Side-chain swaps in a nanobody against an HPr family phosphocarrier protein

An asparagine in a surface loop marks this site on the target, an HPr family phosphocarrier protein from a Lachnospiraceae bacterium. The binder is a nanobody (VHH). None of the binders was made or assayed, so all structures and binding effects are predictions.

Target sequence: MVQKKMAIDITADLDRRPIAKLVQEASKFESTVYFEYKDKKVNAKSIMGMMTFISIMNRATAANDLIDVIVNGSDEEEAMKSIEAFFA

Starting nanobody: QVQLVESGGGLVQAGGSLRLSCAASGFTSSIKNVAWYRQAPGKEREWVAAISTRSGTPRYADSVKGRFTISRDNAKNTVYLQMNSLKPEDTAVYYCNVLVRIGSLLPSVYWGQGTQVTVSA

The predicted pose of the binder on its target:
């Protein structure tokens, strides 16, 4: 299992700015991928879950907080690098 | 590096007003959001308000909505918190903070030293 805190900074496009692409990217890996902020944990492979991620990002941004990225599986190192690159 | 200096705190009677300032210096172009927090003795630090430096969109905690107004002067890299109709429950040390990412470096959270607000009954 690998876990990292990330600064998630989205530009204010009102739609699900590349949420579907993030879900597709996370889904390439065997590892589980979760985003967590306070009492909210969302599965990065779930499009419905990730749509609620926008509200989580907005709360974290307003608070100047980092979001936890939690990856667990046989390809966890590669999956984490891919997620980091997506938000780079 | 970013440095934050809060000012404007003091002692005020209930129903009064204070204006807090958070002046930022250093790599301020990387600042996308400025937040105010407060911490009363024996309590956890709580989020109060924030403003996006890009859109100017303000956000408020329910406990202060309608009484506090956050604003920014982009030319001065300063964020203001206008606090009206103050209550003894507003007594706390007020802090501002920012989240900064510089290039490919890991993100850093910067806090000011805080300014005391005391509201007497």
């Amino acid at each position: 299992m690998v876990q990292k805190k990330m600064a998630i900074d989205i530009t204010a496009d009102l739609d699900r700015r590349p949420i579907a692409k993030l879900v597709q990217e996370a889904s390439k890996f065997e590892s589980t991928v979760y985003f967590e902020y306070k009492d909210k944990k969302v599965n990065a492979k779930s499009i419905m879950g990730m749509m609620t991620f926008i509200s989580i990002m907005n709360r974290a941004t307003a608070a100047n907080d980092l979001i936890d990225v939690i990856v667990n599986g046989s390809d966890e190192e590669e999956a984490m690098k891919s997620i980091e690159a997506f938000f780079a | 590096q970013v440095q934050l200096v809060e000012s404007g705190g003091g002692l005020v009677q209930a129903g009064g007003s204070l204006r807090l300032s958070c002046a930022a210096s250093g790599f301020t172009s990387s600042i996308k959001n400025v937040a105010w927090y407060r911490q009363a003795p024996g309590k956890e630090r709580e989020w109060v308000a924030a403003i996006s430096t890009r859109s100017g969109t303000p956000r408020y905690a329910d406990s202060v909505k309608g009484r506090f107004t956050i604003s920014r002067d982009n030319a001065k890299n300063t964020v203001y918190l206008q606090m009206n109709s103050l209550k003894p429950e507003d007594t706390a040390v007020y802090y501002c903070n920012v989240l900064v990412r510089i290039g490919s470096l890991l993100p850093s959270v910067y806090w000011g030293q805080g300014t005391q607000v005391t509201v007497s009954a």

Numbering is sequential along each chain. In the starting model, binder Asn33 and Asn97 hydrogen-bond to that asparagine, target Asn64. Binder Tyr37 and Trp47 meet the adjoining helix at target Ala62 and Ala63, while CDR3 reaches target Ala7, Leu66 and Phe87. Every swap is in the binder, and each mutant is compared with the parent sequence, the best design up to that point.

(1) On this prediction, p.Ser104Arg with p.Ser108Val would make binding stronger. Neither CDR3 serine has a lasting contact with the target. The longer Arg104 just brushes target Ala88, and Val108 makes no persistent contact. These contacts do little to explain the gain, and neither swap can be credited alone. Both enter the parent sequence.

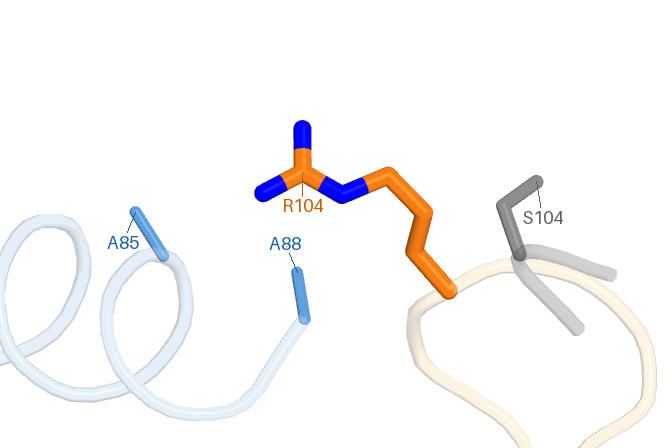
The p.Ser104Arg swap near target Ala85 and Ala88, with the old side chain gray, the new one orange and target residues blue. Here and below, any dashes link polar atoms that lie close in one sampled model; the discussion ignores those that don't recur across predictions.

(2) The modelled interaction between the target and the p.Leu99Ser mutant suffers severely. Leu99, in CDR3, lies against target Ala7, Asn64 and Leu66, whereas the mutant has no reliable placement on the target. Serine is probably too small and polar to cover this partly nonpolar patch. Leu99 stays.

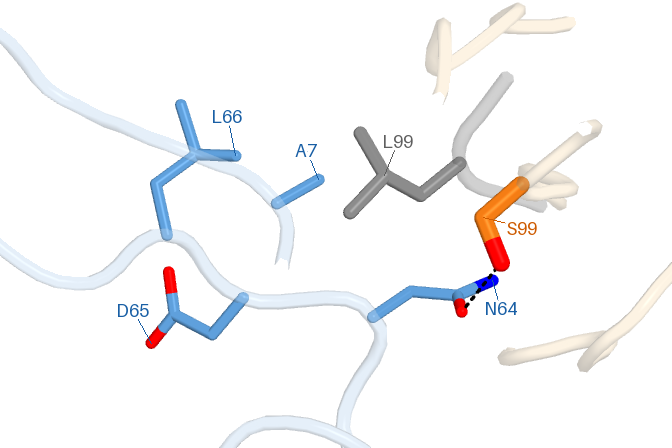
The p.Leu99Ser swap beside target Ala7, Asn64, Asp65 and Leu66.

(3) Mutant p.Pro107Asn behaves in the model as an improved binder. Pro107, in CDR3, rests on target Ala7 and Leu66. Asn107 gives up Leu66 but stays against Ala7 and forms a main-chain hydrogen bond with it. Proline lacks a backbone NH, so replacing it plausibly lets the loop pair with this target strand. The binder also shifts: its Asn33, Ala35 and Asn97 engage target Asn64 more fully, while Asn33 and Trp47 lose contacts with target Ala62. The swap is carried forward.

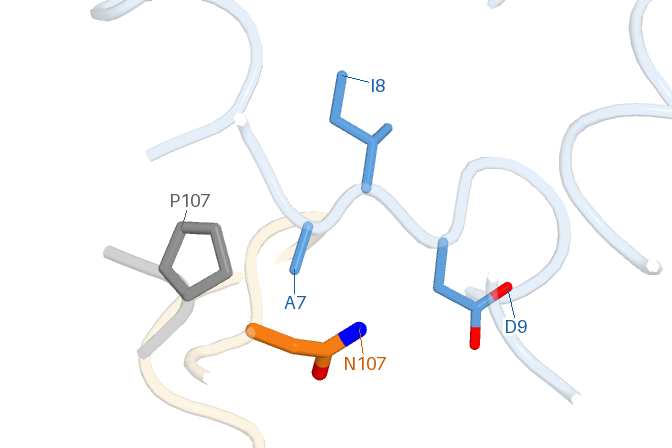
The p.Pro107Asn swap beside target Ala7, Ile8 and Asp9, with the old binder laid onto the new pose.

(4) With p.Arg104Lys and p.Leu105Ile, the binder is predicted to hold the target much less avidly. In the current parent, Arg104 forms a salt bridge with target Asp13 and a hydrogen bond to the Phe86 backbone. Leu105 makes main-chain hydrogen bonds with target Asp9 and Phe87 and nestles among residues including Ile10, Ala12 and Phe86.

In the mutant the binder moves, leaving Lys104 against target Ala88 and Ile105 against Glu84, and binder Lys32 loses a salt bridge to target Asp9. Isoleucine branches next to the backbone and may fit the Leu105 site poorly, although lysine could share the blame. Neither is kept.

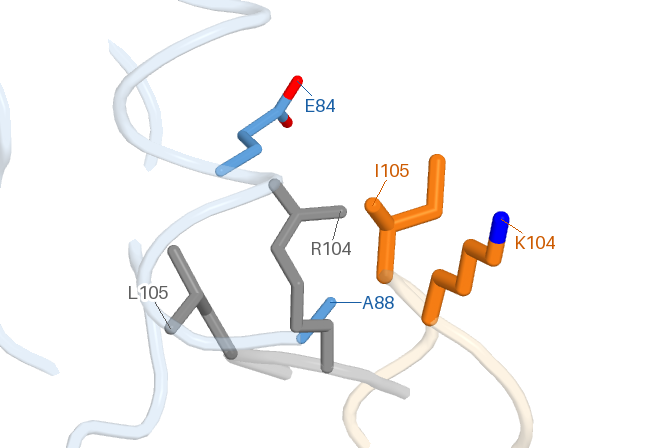
The p.Arg104Lys and p.Leu105Ile swaps near target Glu84 and Ala88, with the old binder laid onto the new pose.

(5) The model suggests that p.Asn33Val with p.Leu105Ile leaves affinity far lower than before. No dependable complex emerges. Asn33, in CDR1, hydrogen-bonds to target Asn64 and the Ala62 backbone, and valine has no polar side-chain group to offer them. Ile105 may again disturb the CDR3 contacts, so the loss cannot be assigned to one swap. The parent sequence stands.

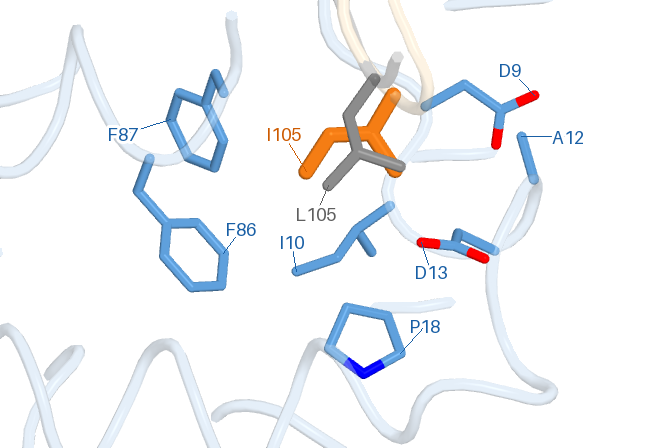
The p.Leu105Ile swap among target Asp9, Ile10, Ala12, Asp13, Pro18, Phe86 and Phe87.

(6) Predicted binding after p.Leu99Arg and p.Leu105Phe is on par with that of the parent sequence. Leu99 now touches only target Asn64, whereas Arg99 lies along Ala7 and Thr61 and hydrogen-bonds to the backbones of Ile8 and Asp65. Phe105 preserves the main-chain bonds to target Asp9 and Phe87 and sits against Ile10, Pro18, Phe86 and Phe87. The swaps could each be neutral or could offset each other. The pair is not adopted.

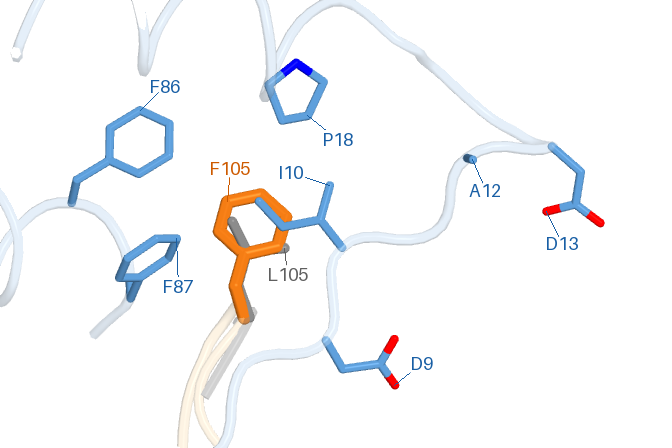
The p.Leu105Phe swap among target Asp9, Ile10, Pro18, Phe86 and Phe87.

(7) By this calculation, p.Leu106Ile would make binding weaker. Leu106, in CDR3, contacts target Met6 and Phe87 and shares a main-chain hydrogen bond with Phe87. Ile106 retains only the packing against Phe87, and neighbouring binder Asn107 no longer rests on target Ala7. Branching close to the backbone may strain this stretch of loop. Leu106 is retained.

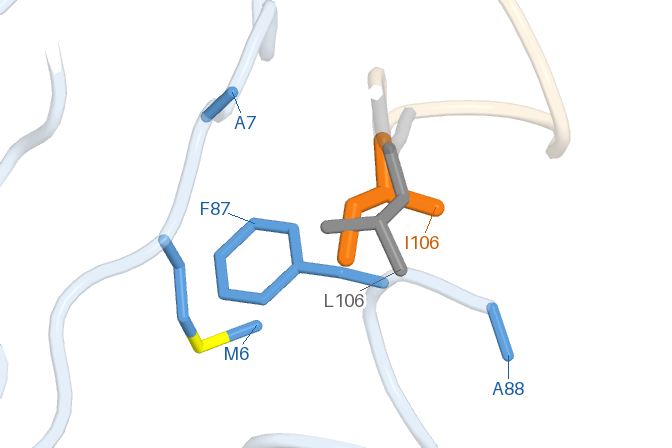
The p.Leu106Ile swap beside target Met6, Ala7, Phe87 and Ala88.

(8) For the p.Leu105His and p.Asn107Glu mutant, the computed interaction with the target suffers heavily, and no credible binding arrangement is found. Histidine would put a polar ring where Leu105 meets target Ile10, Phe86 and Phe87. Glutamate would bring a negative charge to target Ala7, not far from the acidic Asp9. Either could be responsible, and both are dropped.

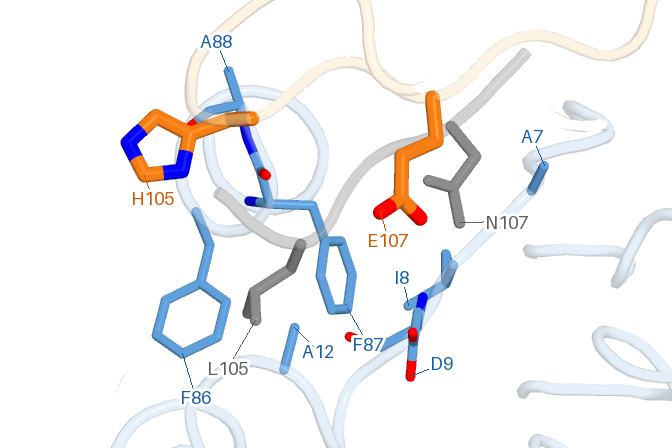
The p.Leu105His and p.Asn107Glu swaps near target Ala7, Asp9, Phe86 and Phe87, with the mutant laid onto the earlier design's pose.

(9) Mutant p.Val109Ile is predicted to bind about as well as the parent sequence. Val109, in CDR3, only grazes target Ala7, Asn64 and Leu66. With one more carbon, isoleucine settles against all three and Asp65, but binder Leu99 loses its contact with target Asn64. One contact may simply replace another, and the parent is unchanged.

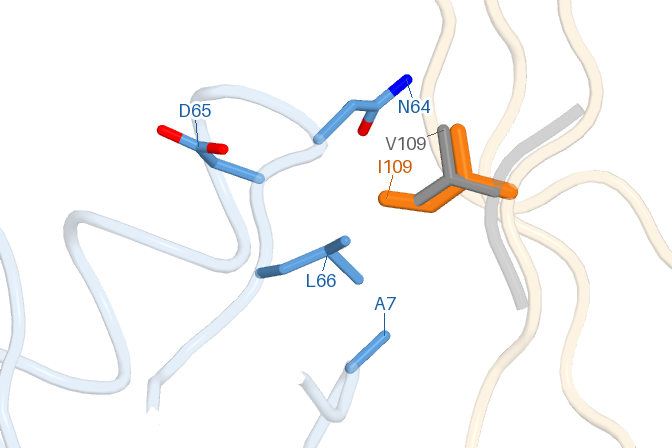
The p.Val109Ile swap beside target Ala7, Asn64, Asp65 and Leu66.

(10) With p.Leu99Arg alone, the binder is expected to bind the target far less avidly. Leu99 lies against target Asn64, while the arginine mutant cannot be placed with any certainty. A long, charged side chain seems hard to accommodate here. Its hydrogen bonds in mutant 6 appear only in the company of Phe105, which may compensate for it. Leu99 remains.

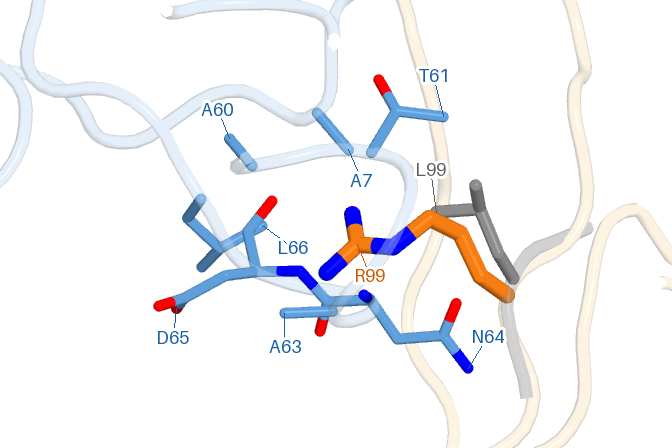
The p.Leu99Arg swap near target Ala7, Thr61, Asn64, Asp65 and Leu66, with the mutant laid onto the earlier design's pose.

(11) The model suggests that p.Leu105Phe alone leaves affinity higher than before. Like leucine, Phe105 makes main-chain bonds with target Asp9 and Phe87 and contacts Asp9, Ile10, Phe86 and Phe87. It trades contact with Ala12 and Asp13 for Pro18. The larger aromatic ring probably fills this hydrophobic pocket better, a benefit that Arg99 would have masked in mutant 6. Phe105 joins the parent sequence.

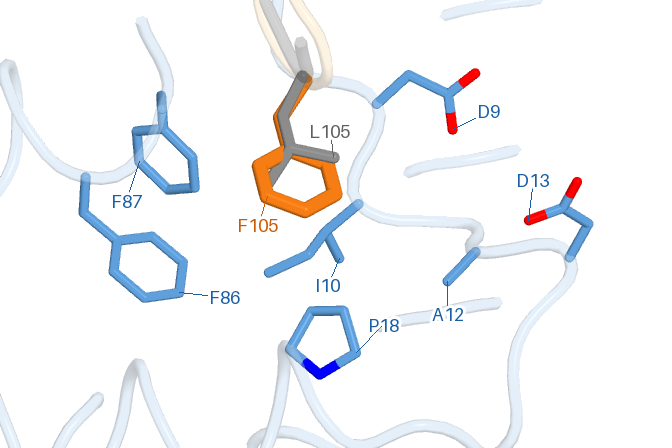
The p.Leu105Phe swap among target Asp9, Ile10, Ala12, Asp13, Pro18, Phe86 and Phe87.

(12) Computed binding after p.Arg104Ser, a return to the starting residue, is worse than that of the parent sequence. In this parent, Arg104 only skims target Pro18, Phe87 and Ala88, and serine skims the last two. So small a change in contacts hardly explains the loss. Arginine's charge may matter, given its salt bridge to target Asp13 in the previous parent. Arg104 is kept.

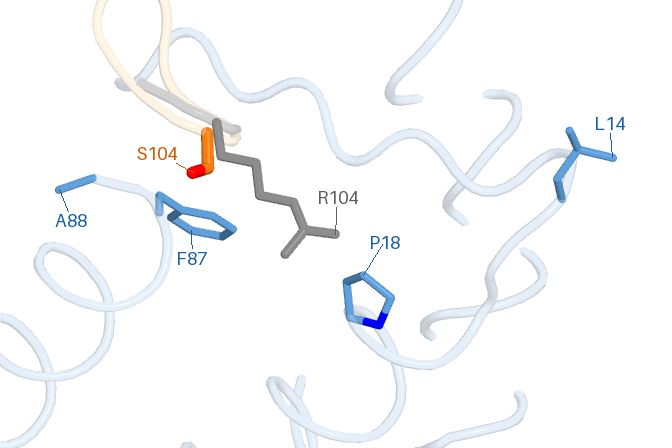
The p.Arg104Ser swap near target Leu14, Pro18, Phe87 and Ala88.

(13) On this prediction, p.Asn33Asp with p.Ala35Leu would make binding much weaker, with no well-defined complex. Both CDR1 residues sit against target Asn64 in the parent. Aspartate matches asparagine in size, but its charged side chain cannot donate a hydrogen bond to a carbonyl such as that of target Ala62. Leucine may also crowd Asn64. The two effects cannot be separated, and neither swap is retained.

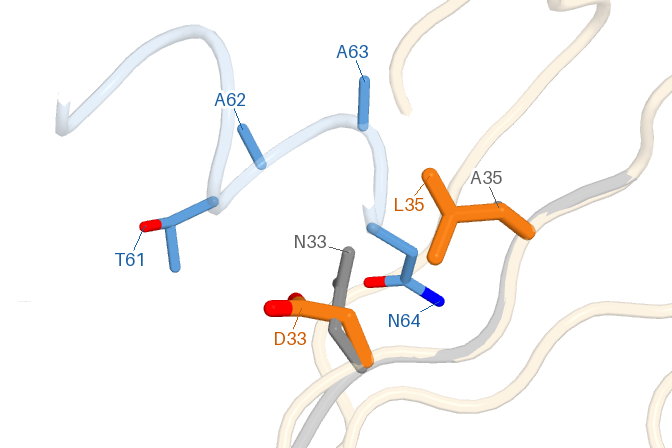
The p.Asn33Asp and p.Ala35Leu swaps beside target Thr61, Ala62, Ala63 and Asn64, with the mutant laid onto the earlier design's pose.

(14) When p.Leu106Ile is made on the Phe105 parent, the predicted interaction suffers. Here Leu106 contacts target Phe87, and Ile106 contacts both Phe87 and Met6, so the contacts do not account for the decline. Together with mutant 7, this points to an effect on loop shape more than to any hold on Met6. Leu106 stays.

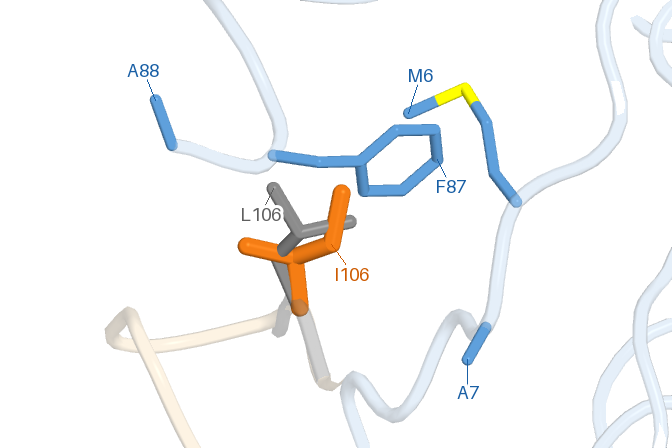
The p.Leu106Ile swap near target Met6, Ala7, Phe87 and Ala88.

(15) The mutant carrying p.Thr53Val and p.Val109Ile behaves in the model as an improved binder. Position 53, in CDR2, has no sustained target contact with either side chain. Ile109 again turns valine's glancing contacts into packing against target Ala7, Asn64, Asp65 and Leu66, this time without displacing binder Leu99. Binder Arg104 also gains contact with target Asp13 and a hydrogen bond to the Asp15 backbone. Ile109 alone is neutral on an earlier parent, so the source of the gain is uncertain. Both swaps are carried forward.

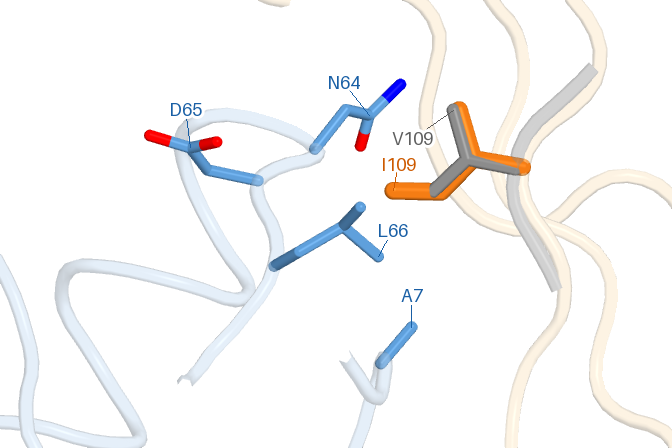
The p.Val109Ile swap against target Ala7, Asn64, Asp65 and Leu66.

(16) With p.Asn33Asp and p.Ala35Val, the binder is predicted to bind far less avidly, and no trustworthy pose results. Parent Asn33 hydrogen-bonds to target Asn64 and the backbones of Thr61 and Ala62, while Ala35 touches Asn64. Valine is smaller than the leucine of mutant 13 but does not rescue the pair. Aspartate may be the common cause, or position 35 may have room for little beyond a methyl group. Both swaps are discarded.

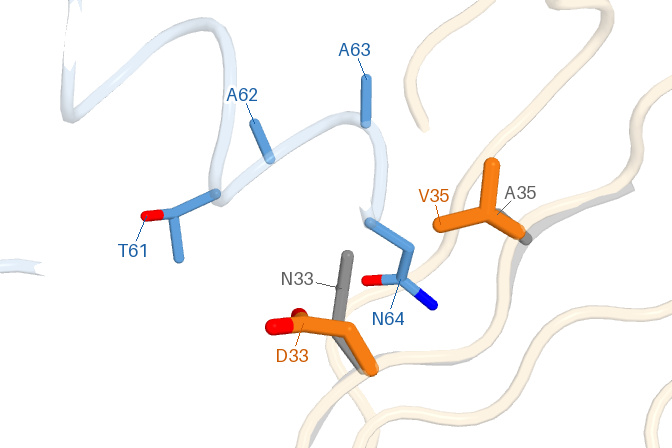
The p.Asn33Asp and p.Ala35Val swaps beside target Thr61, Ala62, Ala63 and Asn64, with the mutant laid onto the earlier design's pose.

The best design overall is mutant 15, which differs from the start by p.Thr53Val, p.Ser104Arg, p.Leu105Phe, p.Pro107Asn, p.Ser108Val and p.Val109Ile. It is predicted to bind far better than the starting nanobody, and its interface is modelled with confidence.

Final nanobody: QVQLVESGGGLVQAGGSLRLSCAASGFTSSIKNVAWYRQAPGKEREWVAAISVRSGTPRYADSVKGRFTISRDNAKNTVYLQMNSLKPEDTAVYYCNVLVRIGRFLNVIYWGQGTQVTVSA

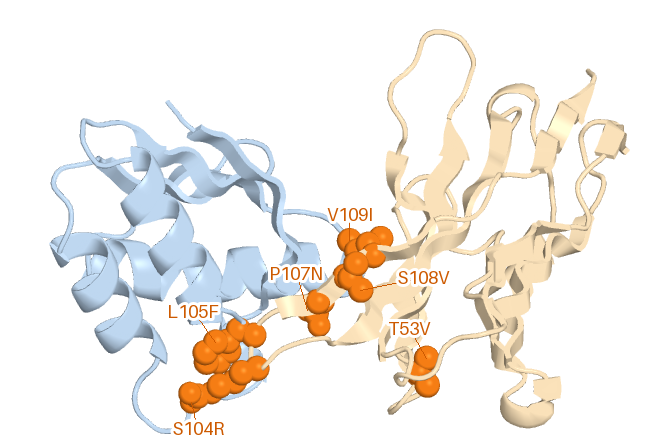
The whole final complex, with the target pale blue, the binder pale orange and the side chains that differ from the start as orange spheres.

The predictions favor a binder that holds two parts of this target. Around target Asn64, they favor neutral, hydrogen-bonding amides at binder positions 33 and 97, a small residue at 35 and leucine at 99, with isoleucine accommodated at 109. Binder Tyr37, Trp47 and Arg59 support this region at target Ala62 and Ala63, although these three and Asn97 are never varied.

Along target Ala7, Asp9 and Phe87, the predictions favor main-chain hydrogen bonding from CDR3. The preferred residues are phenylalanine at 105 for the pocket of target Ile10, Pro18, Phe86 and Phe87, leucine at 106, asparagine over proline at 107, and arginine at 104 within reach of target Asp13.

They disfavor serine or arginine at 99, serine at 104 and isoleucine at 106. On the evidence of paired swaps only, they also argue against valine or aspartate at 33, added bulk at 35, lysine at 104, isoleucine or histidine at 105, and glutamate at 107.